The binder studied here covers a mixed surface on the proteolytic subunit of the ATP-dependent Clp protease from Alphaproteobacteria: a hydrophobic patch of strands, bordered by loops bearing both acidic and nonpolar side chains. All structures and binding outcomes described here are computed, not measured.

Target sequence: MPHPSSFRTEFDVRSWYTIRARASGAEVLIYDEIGAYGVSAKGFLAELSALLDDAPIDLRLNSPGGSVFDAVAIHNALSRHAGTVTVWIDGIAASAASYIAMAGDEIVMPENAFLMIHDPAGLVMGTAEDMRAMAEALDKVKGSLVSGYAAKSGRTPEEVSALMAAET

Starting binder, an 82-residue miniprotein: SNPNHPISRAYLEEFLEEKRERLEEFKEKYPPITPKNRRVIAIAEELLEQMEEAIEERRPNGVYSIFSKFSAAMELLIKVNQ

Co-folded model of the target and the binder:
Amino acid sequence: MPHPSSFRTEFDVRSWYTIRARASGAEVLIYDEIGAYGVSAKGFLAELSALLDDAPIDLRLNSPGGSVFDAVAIHNALSRHAGTVTVWIDGIAASAASYIAMAGDEIVMPENAFLMIHDPAGLVMGTAEDMRAMAEALDKVKGSLVSGYAAKSGRTPEEVSALMAAET
Amino acid sequence: SNPNHPISRAYLEEFLEEKRERLEEFKEKYPPITPKNRRVIAIAEELLEQMEEAIEERRPNGVYSIFSKFSAAMELLIKVNQ
Repeated sequence: MPHPSSFRTEFDVRSWYTIRARASGAEVLIYDEIGAYGVSAKGFLAELSALLDDAPIDLRLNSPGGSVFDAVAIHNALSRHAGTVTVWIDGIAASAASYIAMAGDEIVMPENAFLMIHDPAGLVMGTAEDMRAMAEALDKVKGSLVSGYAAKSGRTPEEVSALMAAET
Repeated sequence: SNPNHPISRAYLEEFLEEKRERLEEFKEKYPPITPKNRRVIAIAEELLEQMEEAIEERRPNGVYSIFSKFSAAMELLIKVNQ
């Protein structure tokens, strides 16, 4: 049964993402909490898959993070995309957003931008299967963050893991 | 300091207030009358207090790290009510 709040047109039309087709590709903006306003990654993925297979994508990030599961789905879709994905950190990419940034072929950081990585964390109540699914998603996110940041920063994976755990 | 800068105190205080308002909206949708709802809401409220403490201690990385846990609590609140 749909939640009654899905009827609240002005509030419920907000989205954490925008995808704009351009003559030679697409611009994707993620400027809010991923998964916010009752808008899941499902719509994002559908709009992304409607782009030409090899369209270059400019992904602009200014996000504090959000849903780990949505972020995994987004990361996988961007990683599979045949066209070049260039990520622009327009302000901050923290937590789940930093993970999404790692799916890019290139990351552009202006002087005032922040890319904040942390040990991923989740919260689950439920069965052992629910807990295993969360743990698997967190492990995948952790591995990708370590690998991506190490490759882009010149640090070892061990150094990156220590930075993520320190929360500094 | 620049209030639009994502690690400035003014930005982080407004960010925290927005998340407090978001939790109140969620409590209307998912009232704290079931044990699962009460437990998840209590966790979310504690995380908001931790974010406030991190702002007072000038730890912006901590604010965003704690926010990721708050976001997870909000997602869990939705899931346990489906």

At the start, the binder's N-terminal loop rests on target Phe114, and helix 1 pairs Lys19 and Arg22 with target Glu33. Helix 2 meets target Leu123 and Met125. Helix 3 runs along the interface, setting its Tyr64 against target Pro64, Ile92, Ala94 and Met116. Each candidate mutates the current lead, initially this design, and is compared with it.

For predicted binding to the target, is the A73K candidate an upgrade or a downgrade?

Result: A large downgrade. Binder Ala73, in helix 3, only grazes target Leu123, yet with lysine the binder cannot be placed reliably. A long, charged side chain may not fit here.

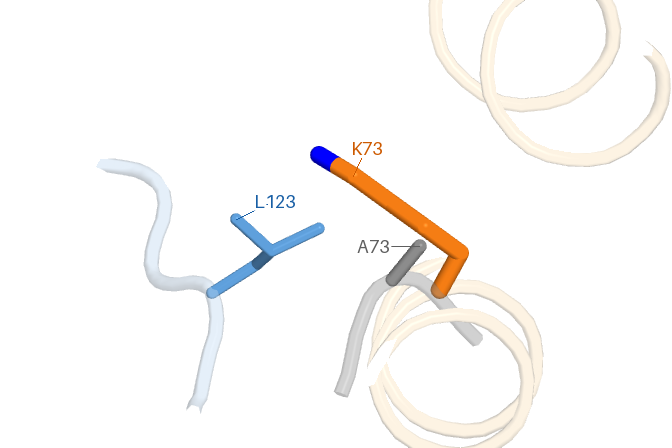
A73K beside target Leu123, with the old side chain gray, the new one orange and target residues blue. In every panel, a dashed line is a polar contact in that particular model; some don't hold up in repeat predictions, and the text doesn't count them.

In your opinion, does N61L push the binder's modelled affinity up or down?

Result: Down. Binder Asn61, in helix 3, touches target Met116 and Thr168 and hydrogen-bonds to the Thr168 backbone. Leucine keeps Met116 and reaches target Phe114, but its side chain cannot hydrogen-bond. Contacts also shift elsewhere, and the added hydrophobic packing apparently fails to cover the losses.

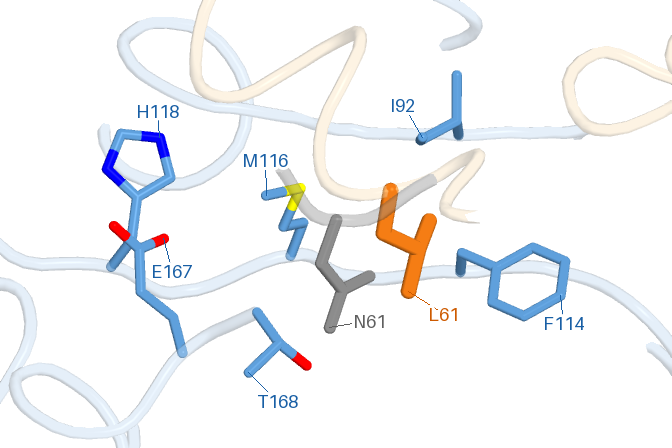
N61L with target Phe114, Met116, Glu167 and Thr168.

Is predicted binding lower or higher after E18G?

Result: Neither; essentially the same, so the current lead stays. Binder Glu18, in helix 1, lies near the like-charged target Asp32, whereas glycine makes no lasting contact. Any relief from repulsion may be offset by glycine's poor support for a helix.

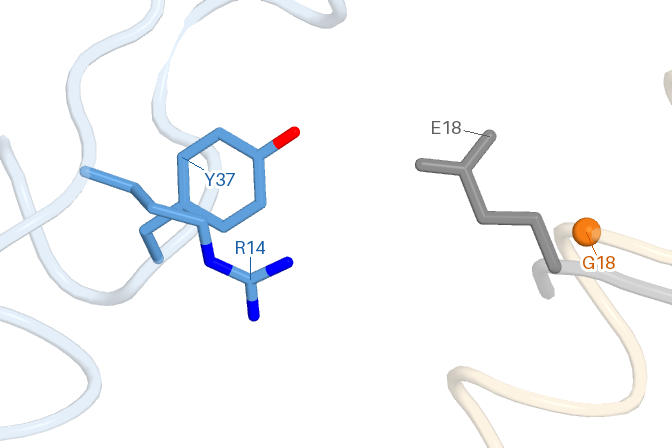
E18G with target Arg14 and Tyr37.

What is the computed effect of I7F on binding?

Result: Negative. Binder Ile7, in the N-terminal loop, lies against target Phe114, and phenylalanine extends to Met116 as well. However, binder Asn61 loses its hold on target Thr168, and binder Arg39 leaves target Met125. The larger ring may disturb how the binder sits.

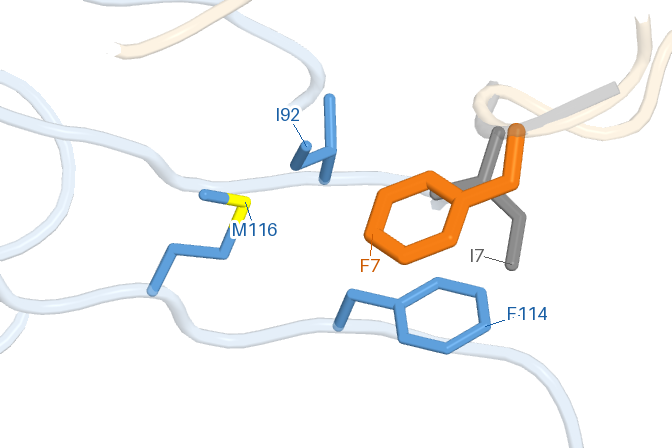
I7F with target Ile92, Phe114 and Met116.

Is E75Q predicted to improve recognition of the target?

Result: No; recognition is about the same, and the mutation is not kept. Binder Glu75, in helix 3, hydrogen-bonds to target Ser67. Glutamine still touches that serine but bonds to the backbone of target Gly35 instead, in what looks like an even trade.

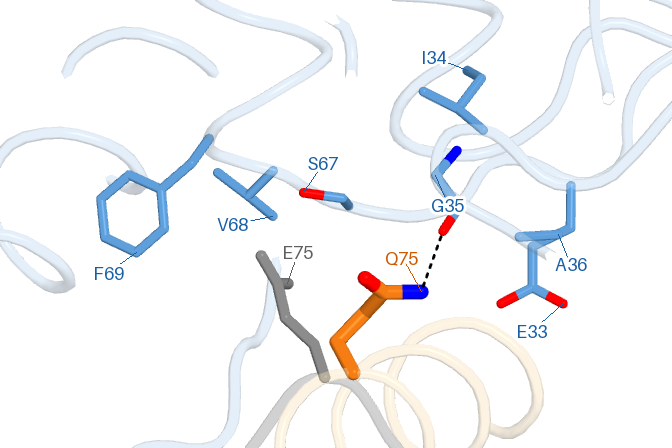
E75Q with target Gly35, Ser67 and their neighbors.

Does F26Y upgrade or downgrade modelled binding?

Result: It is an upgrade, and this candidate becomes the current lead. Binder Phe26, in helix 1, has no persistent target contact, while tyrosine settles against target Phe11. Binder Lys29 joins it there, and binder Glu25 forms a salt bridge with target Arg14. A ring with a polar tip seems to help this end of the helix engage.

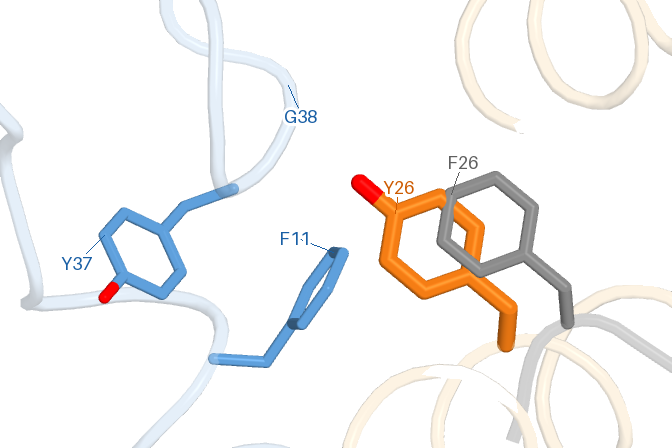
F26Y with target Phe11, Tyr37 and Gly38.

Would you say F67N moves the expected affinity up or down?

Result: Down. Binder Phe67, in helix 3, presses against target Glu33 and Pro64. Asparagine hydrogen-bonds to Glu33 but gives up that packing, and binder Arg22 loses its salt bridge to the same glutamate. A small amide is probably a poor substitute for the ring's surface.

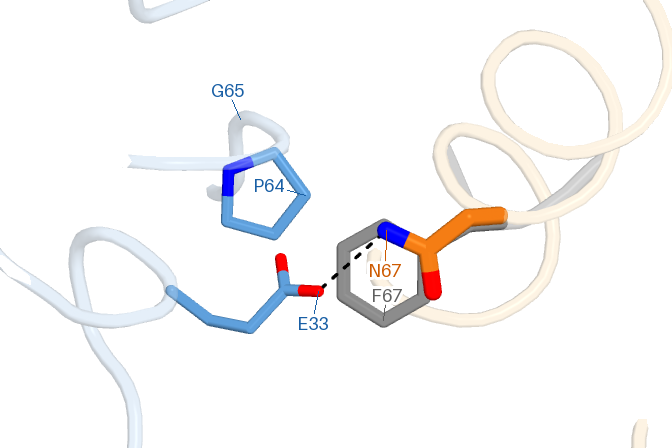
F67N with target Glu33, Pro64 and Gly65.

After S65Y and F67W together, is computed binding lower or higher?

Result: Lower. Both helix 3 positions keep their partners and reach further: binder Tyr65 adds target Ala121 to His118, and binder Trp67 adds target Gly65 to Glu33 and Pro64. Meanwhile, binder Tyr64 loses target Ala94. The extra bulk may unseat the helix, though neither mutation can be blamed alone.

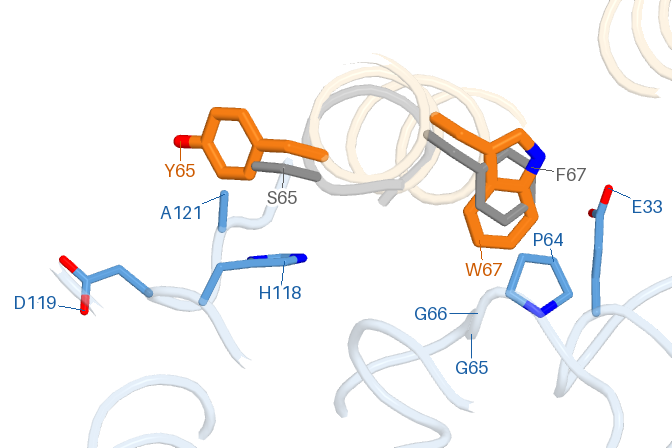
S65Y and F67W with target Glu33, Pro64, Gly65, His118 and Ala121.

What verdict describes the predicted effect of R22K on binding?

Result: Negative. In the current lead, Arg22 of helix 1 forms salt bridges with target Asp32 and Glu33, and both touches and hydrogen-bonds to target Tyr37. Lysine retains only the Glu33 bridge. Since the charge is unchanged, arginine's broad guanidinium group, able to serve several partners, likely makes the difference.

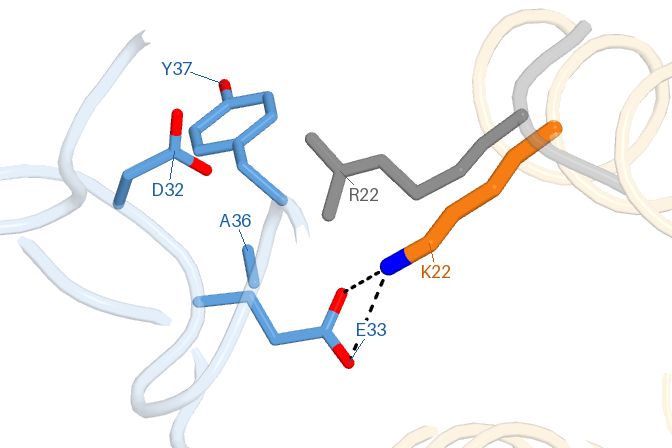
R22K with target Asp32, Glu33 and Tyr37.

Does A72S confer better modelled recognition of the target?

Result: Yes, recognition improves, and A72S joins F26Y in the current lead. Binder Ala72, in helix 3, sits against target Gly122. Serine keeps that contact, touches target Leu123 and hydrogen-bonds to its backbone. The hydroxyl plausibly satisfies an available backbone group while adding little bulk.

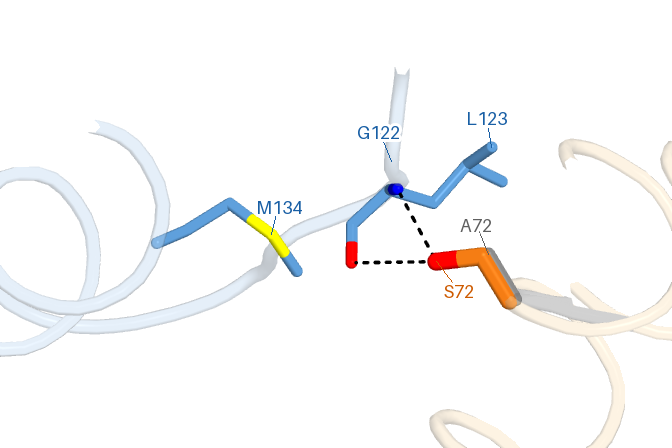
A72S with target Gly122, Leu123 and Met134.

For expected binding, is the candidate carrying E25D and F67H an upgrade or a downgrade?

Result: An upgrade, and both mutations enter the current lead. In helix 1, the shorter Asp25 trades a salt bridge with target Arg14 for packing and a hydrogen bond with target Tyr37. Binder His67 preserves the ring contacts with target Glu33 and Pro64 and adds a hydrogen bond to Glu33. Binder Tyr26 and Tyr30 also gain packing against target Tyr37 and Phe11, respectively. Either mutation, or both, could be responsible.

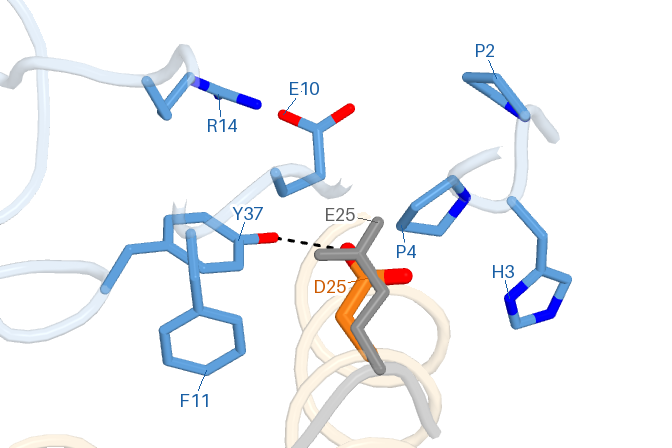
E25D with target Phe11, Arg14 and Tyr37.

What is your view: does F15Y send predicted affinity up or down?

Result: Down, by a wide margin. Both rings at this helix 1 position lie against target Pro64. Binder Ser71 loses its packing with target Glu33 while binder Asn61 gains target Thr168, changes too modest to explain the drop. Burying an unpaired hydroxyl is one possible cause.

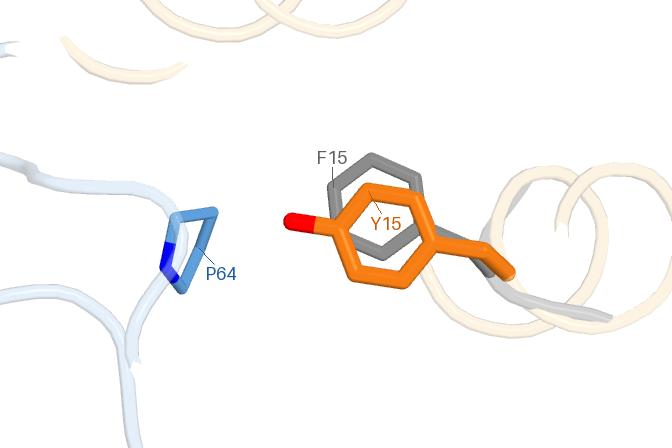
F15Y beside target Pro64.

Is modelled binding lower or higher with E21D and A73P?

Result: Far lower. Binder Glu21, in helix 1, has no regular target partner, and binder Ala73 just brushes target Leu123. The candidate has no dependable bound arrangement, so its contacts are unknown. Proline may well distort helix 3, but its effect is not separated from that of E21D.

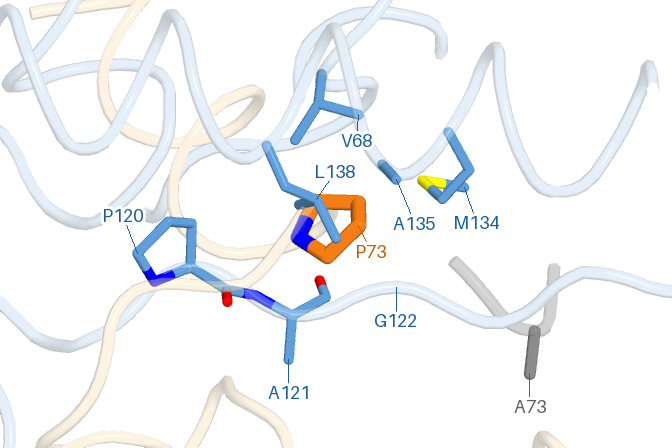
A73P laid onto the earlier design's pose, with target Ala121, Gly122 and Met134.

How does Y26L affect predicted binding?

Result: Negatively, and strongly so. Binder Tyr26 now nestles against target Phe11 and Tyr37 and hydrogen-bonds to the Tyr37 backbone. Leucine holds none of these contacts. Binder Asp25 also lets go of target Tyr37, and binder Lys29 of target Phe11, suggesting that the binder's tyrosine anchors its neighbors.

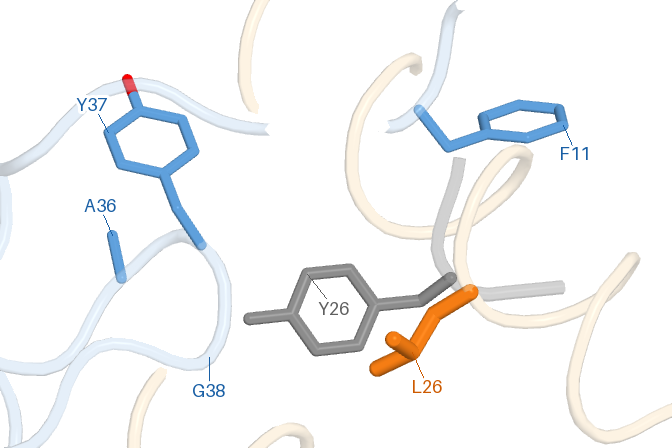
Y26L with target Phe11, Ala36, Tyr37 and Gly38.

Is recognition of the target expected to improve with E18M?

Result: No; recognition is essentially unaffected, and the current lead keeps Glu18. Methionine removes the like charge near target Asp32 but finds no stable partner. Because methionine suits helices and still fares much like glycine, the simpler inference is that this repulsion costs little.

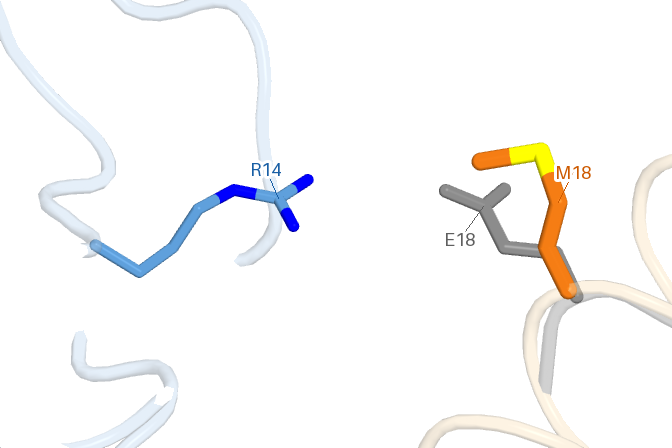
E18M with target Arg14.

Is I78Y an upgrade or a downgrade for computed binding?

Result: A large downgrade. Binder Ile78, in helix 3, skims target Tyr37 and Gly38. Tyrosine leans on Gly38, but binder Asp25 loses target Tyr37, and binder Lys79 loses its salt bridge with target Asp130. The bulky ring may crowd the target loop that helix 1 grips.

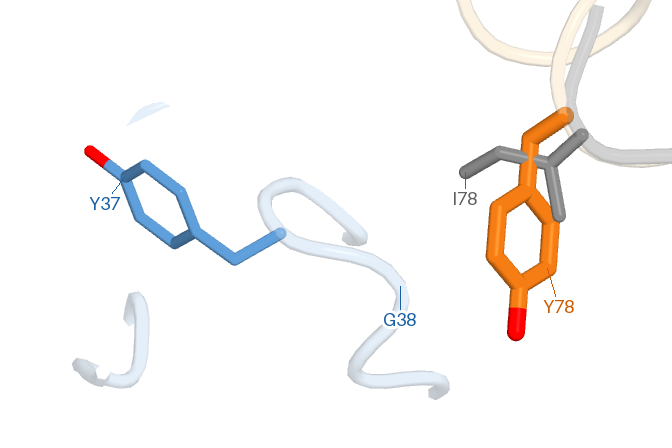
I78Y with target Tyr37 and Gly38.

The best design overall carries E25D, F26Y, F67H and A72S. It is predicted to bind far better than the starting design, and its interface is modelled with confidence.

Final sequence: SNPNHPISRAYLEEFLEEKRERLEDYKEKYPPITPKNRRVIAIAEELLEQMEEAIEERRPNGVYSIHSKFSSAMELLIKVNQ

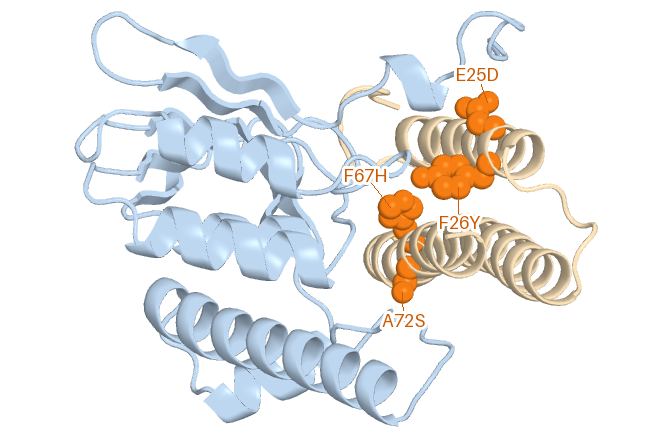
The whole final complex, with the target pale blue, the binder pale orange and side chains that differ from the start as orange spheres.

The predictions favor a binder that covers this target's hydrophobic patch and makes well-placed polar contacts with its loops. Binder Tyr64 and the N-terminal loop cover target Ile92, Ala94, Phe114 and Met116. In helix 1, they favor phenylalanine at 15 against target Pro64, arginine at 22 for target Asp32 and Glu33, and tyrosine at 26 for target Phe11 and Tyr37. Binder Asp25 and His67 are favored as a pair, hydrogen-bonding to target Tyr37 and Glu33 while keeping a ring on target Pro64. Elsewhere in helix 3, compact polar residues that reach the target backbone do well, namely Asn61 and Ser72.

Binder position 18 tolerates glycine or methionine, and 75 tolerates glutamine, without predicted gain. The predictions disfavor larger aromatic side chains at binder positions 7, 15 and 78, or at 65 and 67 together, as well as losing the ring at 26 or 67. They also favor leaving alanine at 73, where candidates carrying lysine or proline fare very poorly.